# Swapping side chains in a nanobody against a Rieske domain-containing protein

Target, a Rieske domain-containing protein: MKKIVVVLLMGMFIISCSSSDDNNNNNPYLLDPLVSLNLNLNLPEYNALKFPGSSIFITQQGVKGIVIYNVNNEIYTASELSDPNHTPSDCSSMSITGIIATCPCPDDDHEYDIVTGKHRTDETLYPIQQYRIERNGDNIFVSN

Starting nanobody, numbered sequentially along the chain: EVQLVESGGGLVQAGGSLRLSCVASGIDIGLRQMAWYRQPPGNERDWVATIAPLGTFYADSVKGRFTVSRDNAKNTLYLQMNSLEPEDTATYYCWDQQRRIWGQGTLVTVSS

A model of the two together, with the target as the first chain:
């Protein structure tokens, strides 16, 4: 007598945490533009992103543009250049030195880490808006 | 006005050496990401070497033979090319990543 073992398909519970960047959803200083980029790293304007510690600027998307930073060839960041704690204005396009974004407006001293997005000294302030980014081979995709 | 001006190209025998210079004006090259590219006759522009804040990087075809460096006092990027081969024949271009500008190029011809 053969015992029929009915193996019930145990559904694998993939705990899918939908990550959301809700921290910036209520930010009154930000516009939320559509961002969709595919960057070919074999082109001169994007080739720098093959090298850890390198960054490039995208002026054509985002509110004030986007800085893309290569952390370690596996982890990249794509950060909005509009100061998240400032009404968008002529001075509120941040400048980058290394991994530090600085708002050049004369009445503020906002500085942010472009890897974490956090304000450097005040965690109660809004972080930089960061976009989704991934690398697949010699292409980098950036979206929101 | 930002300009990059390459020099130091010429005719050299295989196995020889050349040092290319790229003099920048209107920018301070200090910590910038800059690169050398080359365009062989009838071909596309190929990446050669990059100098970046965390180090220097090379195409496999030139690794161990070429060295990129800079002299901030002269505002000049260099490419030292050793053990040159006929396949290194190209016009060599300096590239500034931040301003996305090219120099005019300098021709290197390597004869066998």
């Amino acid at each position: 007598m053969k015992k029929i073992v009915v193996v019930l398909l145990m559904g694998m519970f993939i705990i899918s945490c939908s990550s959301s960047d809700d921290n910036n959803n209520n930010n009154p200083y930000l516009l939320d533009p559509l961002v969709s980029l595919n960057l070919n790293l074999n082109l001169p304007e994007y080739n720098a992103l093959k090298f850890p510690g390198s960054s490039i600027f995208i002026t054509q998307q985002g509110v004030k543009g986007i800085v893309i930073y290569n952390v370690n060839n596996e982890i990249y960041t794509a950060s909005e250049l509009s100061d998240p704690n400032h009404t968008p204005s002529d001075c509120s396009s941040m400048s980058i030195t290394g991994i530090i974004a600085t708002c050049p407006c004369p009445d503020d001293d906002h500085e942010y880490d472009i890897v974490t997005g956090k304000h450097r000294t005040d965690e109660t302030l809004y972080p930089i808006q960061q976009y989704r980014i991934e690398r697949n081979g010699d292409n980098i995709f950036v979206s929101n | 006005e930002v300009q990059l001006v390459e020099s130091g190209g010429g005719l050299v025998q295989a196995g020889g050496s050349l040092r290319l210079s790229c003099v920048a004006s209107g920018i301070d090259i200090g910590l910038r990401q800059m690169a050398w590219y080359r365009q062989p006759p009838g071909n596309e522009r190929d990446w050669v070497a990059t100098i970046a804040p965390l180090g220097t990087f090379y195409a496999d075809s030139v690794k161990g033979r070429f060295t990129v460096s800079r002299d901030n006092a002269k505002n000049t990027l260099y490419l030292q090319m050793n053990s040159l081969e006929p396949e290194d024949t190209a016009t060599y271009y300096c590239w500034d990543q931040q301003r996305r500008i090219w120099g005019q190029g300098t021709l290197v011809t390597v004869s066998s």

All structures and binding effects here came from computation rather than experiment.

1. The first candidate changed the nanobody's Gln33 to Tyr, Thr50 to Ile, Phe57 to Met and Trp95 to Phe. Gln33 had touched target Ala48 and hydrogen-bonded to Ser54, Thr50 and Phe57 had rested on target Phe51, and Trp95 had gripped target Pro44 through packing and a backbone hydrogen bond. The set was predicted to bind far worse than its parent, the starting design, and gave no reliable pose. Phe lacks the ring NH of Trp, a possible cost, but no single swap could be blamed.

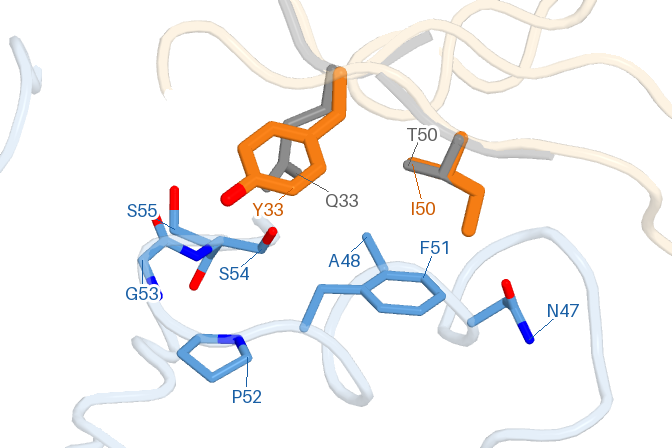
Gln33 to Tyr and Thr50 to Ile, overlaid on the parent's pose near target Ala48, Phe51 and Ser54, with old side chains gray, new ones orange and target residues blue. Here and below, any dashes link polar atoms that lie close in one sampled model; the description keeps to bonds found in a majority of the models.

2. Gln33 to Tyr came next with Leu54 to Val, Trp95 to Tyr and Gln97 to Tyr. Leu54 had touched target Gly53, while Gln97 had met target Ala48 and Ile56 and hydrogen-bonded to the Glu45 backbone. Together the swaps were predicted to diminish binding sharply. The pose became uncertain, perhaps because three hydrogen-bonding residues changed at once.

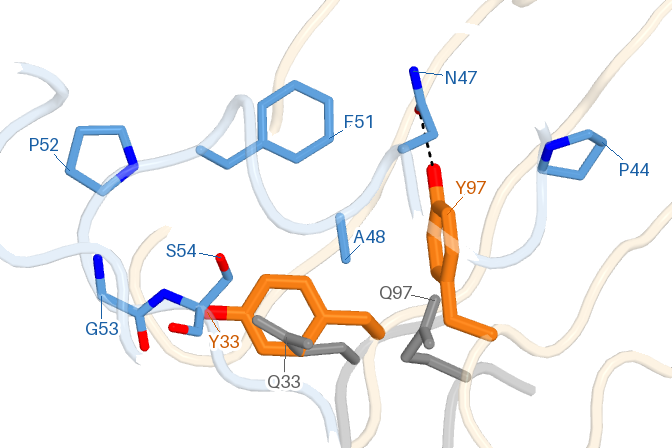
Gln97 to Tyr and Gln33 to Tyr near target Pro44, Ala48 and Ser54.

3. This candidate combined Ala52 to Phe, Leu54 to Tyr, Phe57 to Trp and Arg100 to His. Ala52 had only grazed target Ser54, and Arg100 had hydrogen-bonded to the backbone of the target's own Phe57. It was predicted to bind much worse, with no dependable placement. Three enlarged side chains in CDR2, the second binding loop, may have crowded the interface.

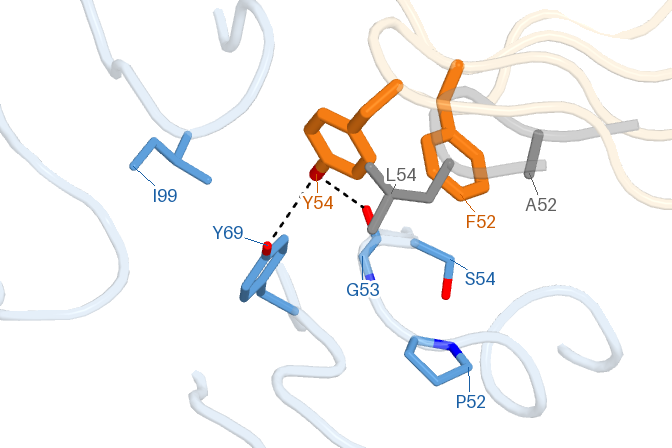
Leu54 to Tyr and Ala52 to Phe near target Pro52, Gly53 and Ser54.

4. The swaps were Leu31 to Ile, Phe57 to Tyr, Arg99 to Asn and Arg100 to Gln. Leu31 and Arg99 had lacked stable target contacts, whereas Phe57 had leaned on target Phe51 and Arg100 had reached the target backbone. The combination was predicted to boost binding and became the parent. Tyr57 preserved the aromatic contact, Gln100 lay against target Glu45, and Ile31 and Asn99 made no lasting contact. The source of the gain was unclear.

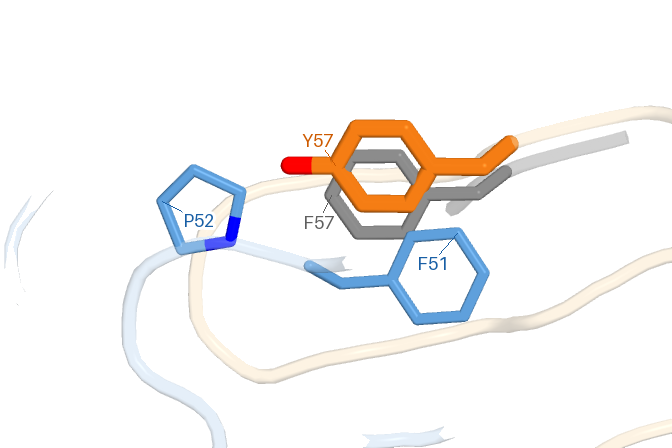
Phe57 to Tyr beside target Phe51 and Pro52.

5. Thr50 to Gln altered a single CDR2 residue that had sat against target Phe51. The candidate was predicted to bind far worse and could not be placed reliably. Threonine is compact, and a longer polar side chain probably fitted poorly beside that ring.

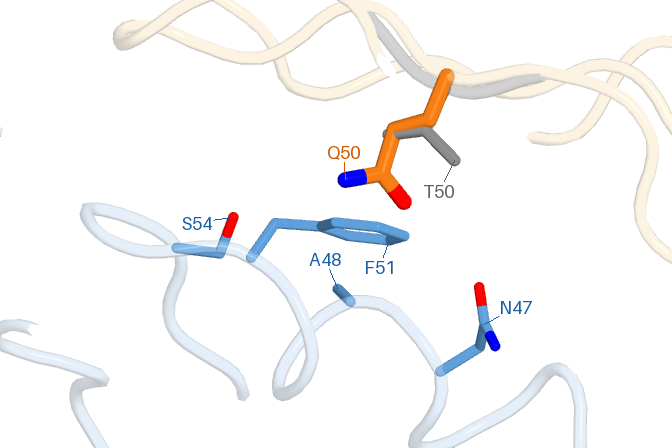
Thr50 to Gln, overlaid on the parent's pose near target Ala48 and Phe51.

6. Ile31 to Leu, Arg32 to Leu, Ala52 to Gly and Gln98 to Glu were tried together. Only Ala52 had regularly met the target, brushing Phe51 and Ser54. The swaps were predicted to diminish binding greatly, leaving no trustworthy pose. The old contacts explained little, though a more flexible loop or the shift toward negative charge might have mattered.

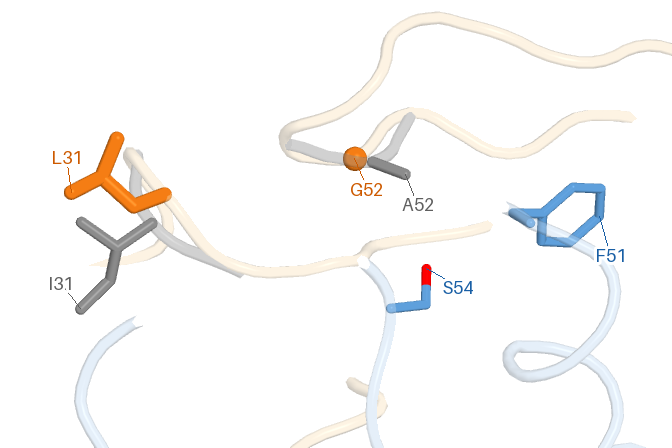
Ala52 to Gly and Ile31 to Leu, overlaid on the parent's pose with target Phe51 and Ser54.

7. Gln100 to Arg restored the original residue at a CDR3 position that had been touching target Glu45. This candidate was predicted to bind better and replaced the parent. Arg100 kept the contact and added a salt bridge, so pairing opposite charges was the likely benefit. Nanobody Gln97 also settled against Glu45 and left Ala48, while Gln33 lost its bond to target Ser54. In hindsight, candidate 4 had probably improved despite its Gln100.

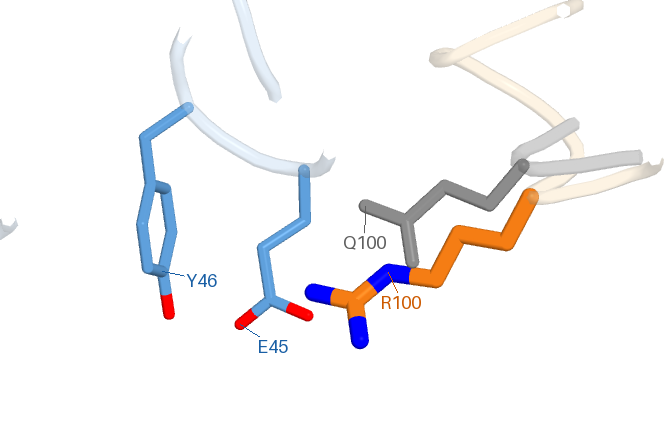
Gln100 to Arg beside target Glu45 and Tyr46.

8. Tyr57 to Trp enlarged the nanobody ring that had rested on target Phe51. It was predicted to bind worse. Trp57 touched both Phe51 and Pro52 of the target, while nanobody Pro53 lost target Gly53. The contacts did not clearly explain the decline, and reaching more of the target was evidently no guarantee of a better fit.

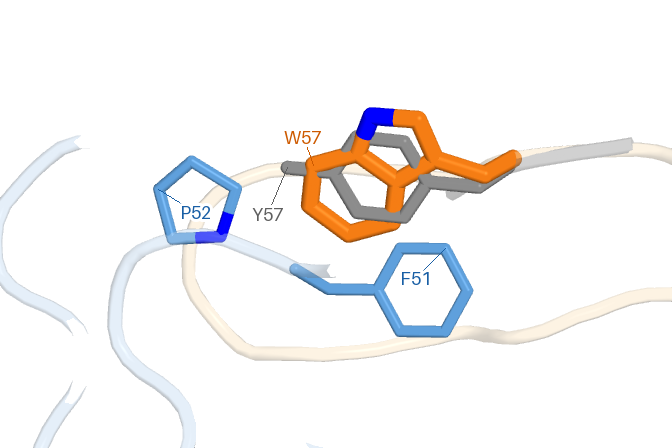
Tyr57 to Trp beside target Phe51 and Pro52.

9. This candidate carried Gln33 to Arg, Ala52 to Leu, Leu54 to Val and Tyr57 to Asp. In the parent, Gln33 had touched target Ala48 and Ser54 and bonded to the Ser55 backbone. Ala52 had skimmed target Phe51 and Ser54, Leu54 had met Pro52 and Gly53, and Tyr57 had covered Phe51. The set was predicted to diminish binding severely, and no convincing pose emerged. Placing new charges against uncharged target residues may have been costly.

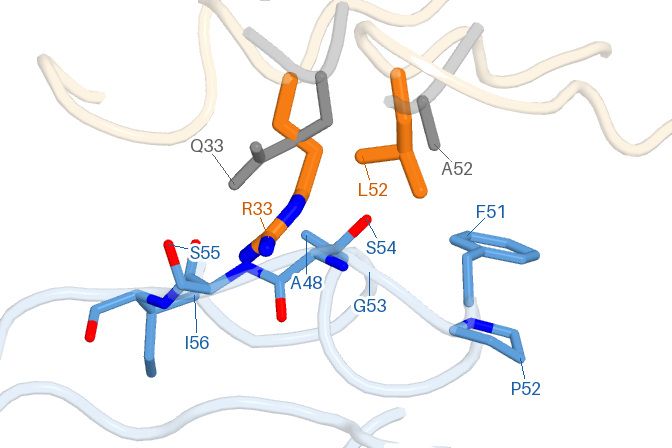
Gln33 to Arg and Ala52 to Leu, overlaid on the parent's pose near target Phe51, Ser54 and Ser55.

10. Thr50 to Ile was joined by Pro53 to Ser, Leu54 to Phe and Arg100 to Lys. The three old CDR2 residues had lined the target from Phe51 to Gly53, and Arg100 had paired with Glu45. The candidate was predicted to bind much worse, with its position unresolved. Lys retained the positive charge, so a reshaped CDR2 was a plausible but unproven cause.

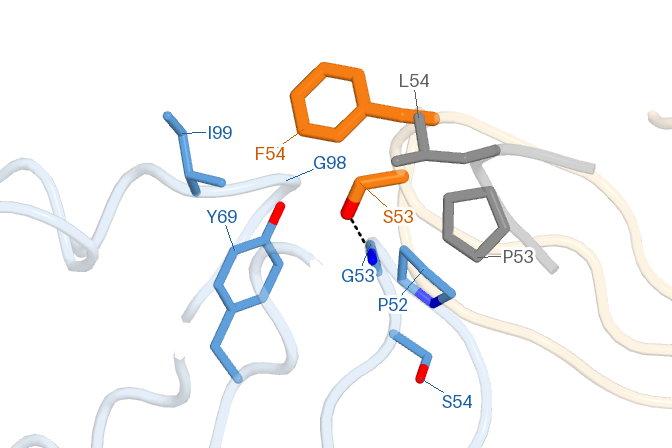
Leu54 to Phe and Pro53 to Ser near target Pro52, Gly53 and Tyr69.

11. Arg100 to Pro changed only the salt-bridge partner of target Glu45. The swap was predicted to diminish binding greatly. Pro100 made no sustained contact, and nanobody Gln33 traded its bond to the target Ser55 backbone for one to Ser54. Proline has neither arginine's reach nor its charge, and it may also have bent CDR3 unfavorably.

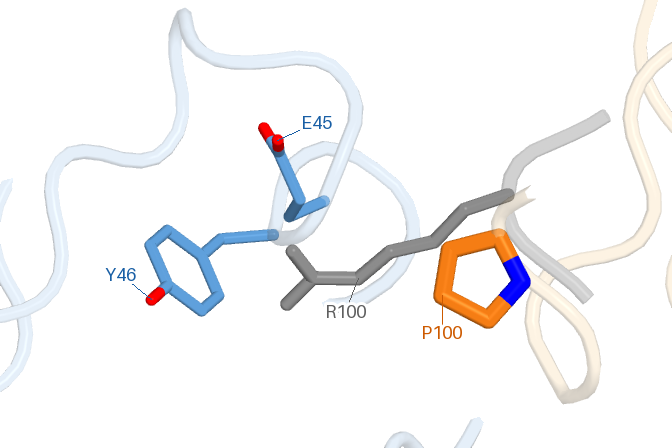
Arg100 to Pro near target Glu45 and Tyr46.

12. Thr50 to Asp, Tyr57 to Asn, Trp95 to Phe and Arg100 to Gly replaced residues that had held target Phe51 (the first two), Pro44 and Glu45. The result was predicted to bind far worse and lacked a credible pose. Stripping nonpolar surface, a hydrogen-bond donor and a charge together probably left too little to anchor the nanobody.

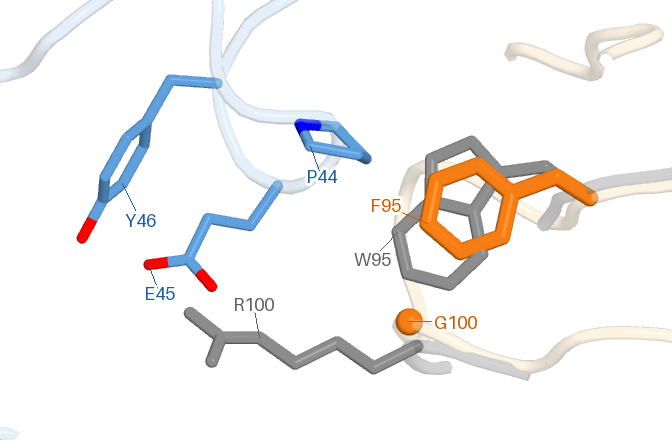
Trp95 to Phe and Arg100 to Gly, overlaid on the parent's pose near target Pro44 and Glu45.

13. Ala52 to Leu was now tried alone, where alanine had made only glancing contact with target Phe51 and Ser54. The swap was predicted to boost binding and was carried forward. Leu52 packed against Ser54, probably filling space that alanine had left open. Nanobody Gln33 moved from target Ala48 toward Ser55, while Pro53 and Leu54 lost target Gly53 and Pro52, respectively. Candidate 9 had therefore probably suffered from its other swaps.

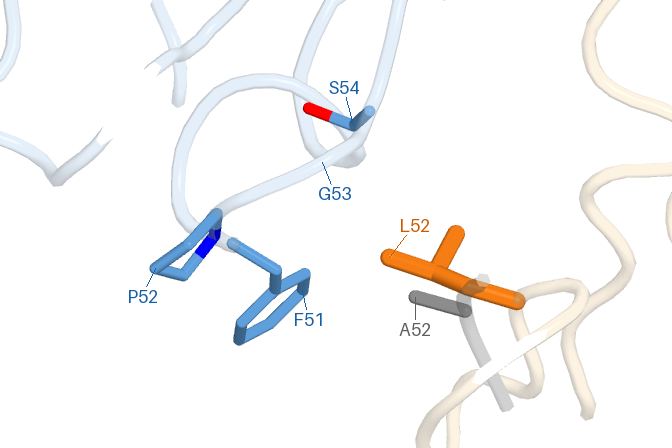
Ala52 to Leu beside target Phe51 and Ser54.

14. Ile31 to Leu reverted a CDR1 residue that had made no consistent target contact. It was predicted to leave binding about the same, and the parent was kept. Leu31 also stayed clear of the target, although nanobody Gln98 lost its contact with target Phe57. These similar side chains seemed interchangeable here, pointing to Tyr57 or Asn99 as the likelier contributors in candidate 4.

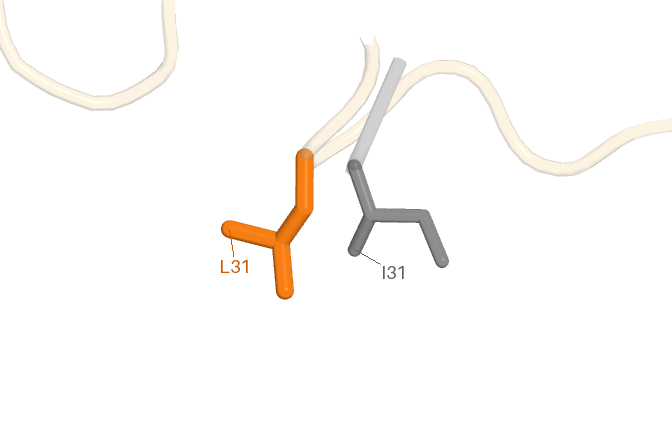
Ile31 to Leu, with no target residue near enough to be drawn.

15. Gln33 to Leu replaced a CDR1 residue that had lain against target Ser54 and Ser55 and hydrogen-bonded to the Ser55 backbone. The candidate was predicted to bind far worse. Leu33 touched target Ala48 instead, as did nanobody Gln97. A leucine side chain cannot hydrogen-bond, and nonpolar contact apparently could not replace the amide's hold on the target strand.

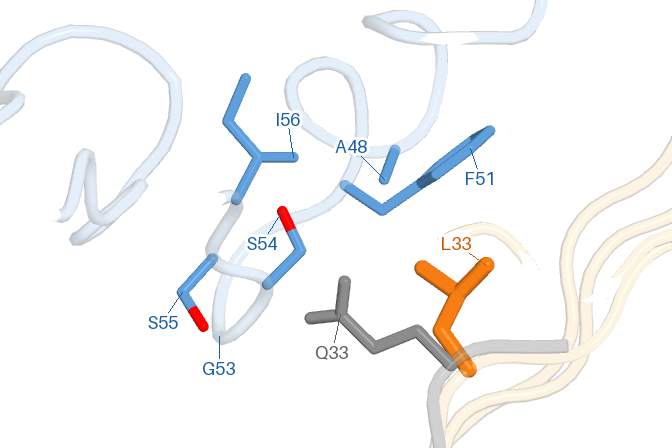
Gln33 to Leu near target Ala48, Ser54 and Ser55.

The best design was candidate 13, which differed from the start by Leu31 to Ile, Ala52 to Leu, Phe57 to Tyr and Arg99 to Asn. It was predicted to bind far better than the starting nanobody, with moderate confidence in the modelled interface.

Final sequence: EVQLVESGGGLVQAGGSLRLSCVASGIDIGIRQMAWYRQPPGNERDWVATILPLGTYYADSVKGRFTVSRDNAKNTLYLQMNSLEPEDTATYYCWDQQNRIWGQGTLVTVSS

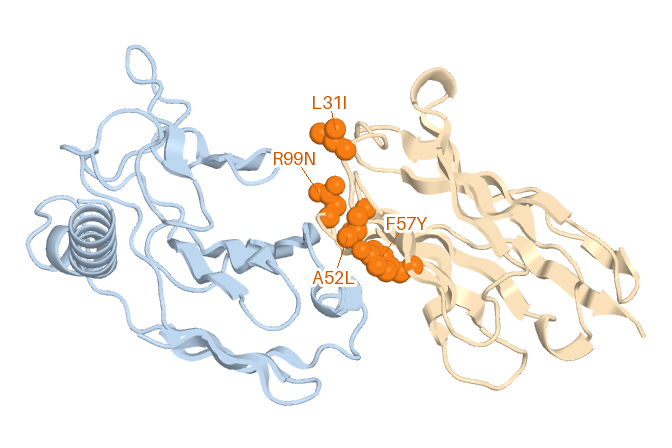
The final complex, with the target pale blue, the nanobody pale orange and side chains that differ from the start shown as orange spheres.

Overall, the predictions favored a binder that enclosed two nonpolar target residues and hydrogen-bonded to the nearby backbone. Target Pro44 was held by the aromatic Tyr37, Trp95 and Trp102, and target Phe51 by Trp47, a compact Thr50 and Tyr57, although the three framework residues among these were never varied. Backbone bonds ran from Trp95, Gln97 and Gln33 to target Pro44, Glu45 and Ser55, respectively, while Gln97 and Gln98 touched target Ile56 and Phe57. Target Ser54 was better served by Leu than Ala at nanobody position 52. Target Glu45 suited a long, positive Arg100, though the final model showed only packing there, without the salt bridge.

The predictions argued against Leu at nanobody position 33, Gln at 50, Trp at 57 and Pro at 100. They also discouraged changing several contact residues at once, which usually cost the pose and could hide a helpful swap.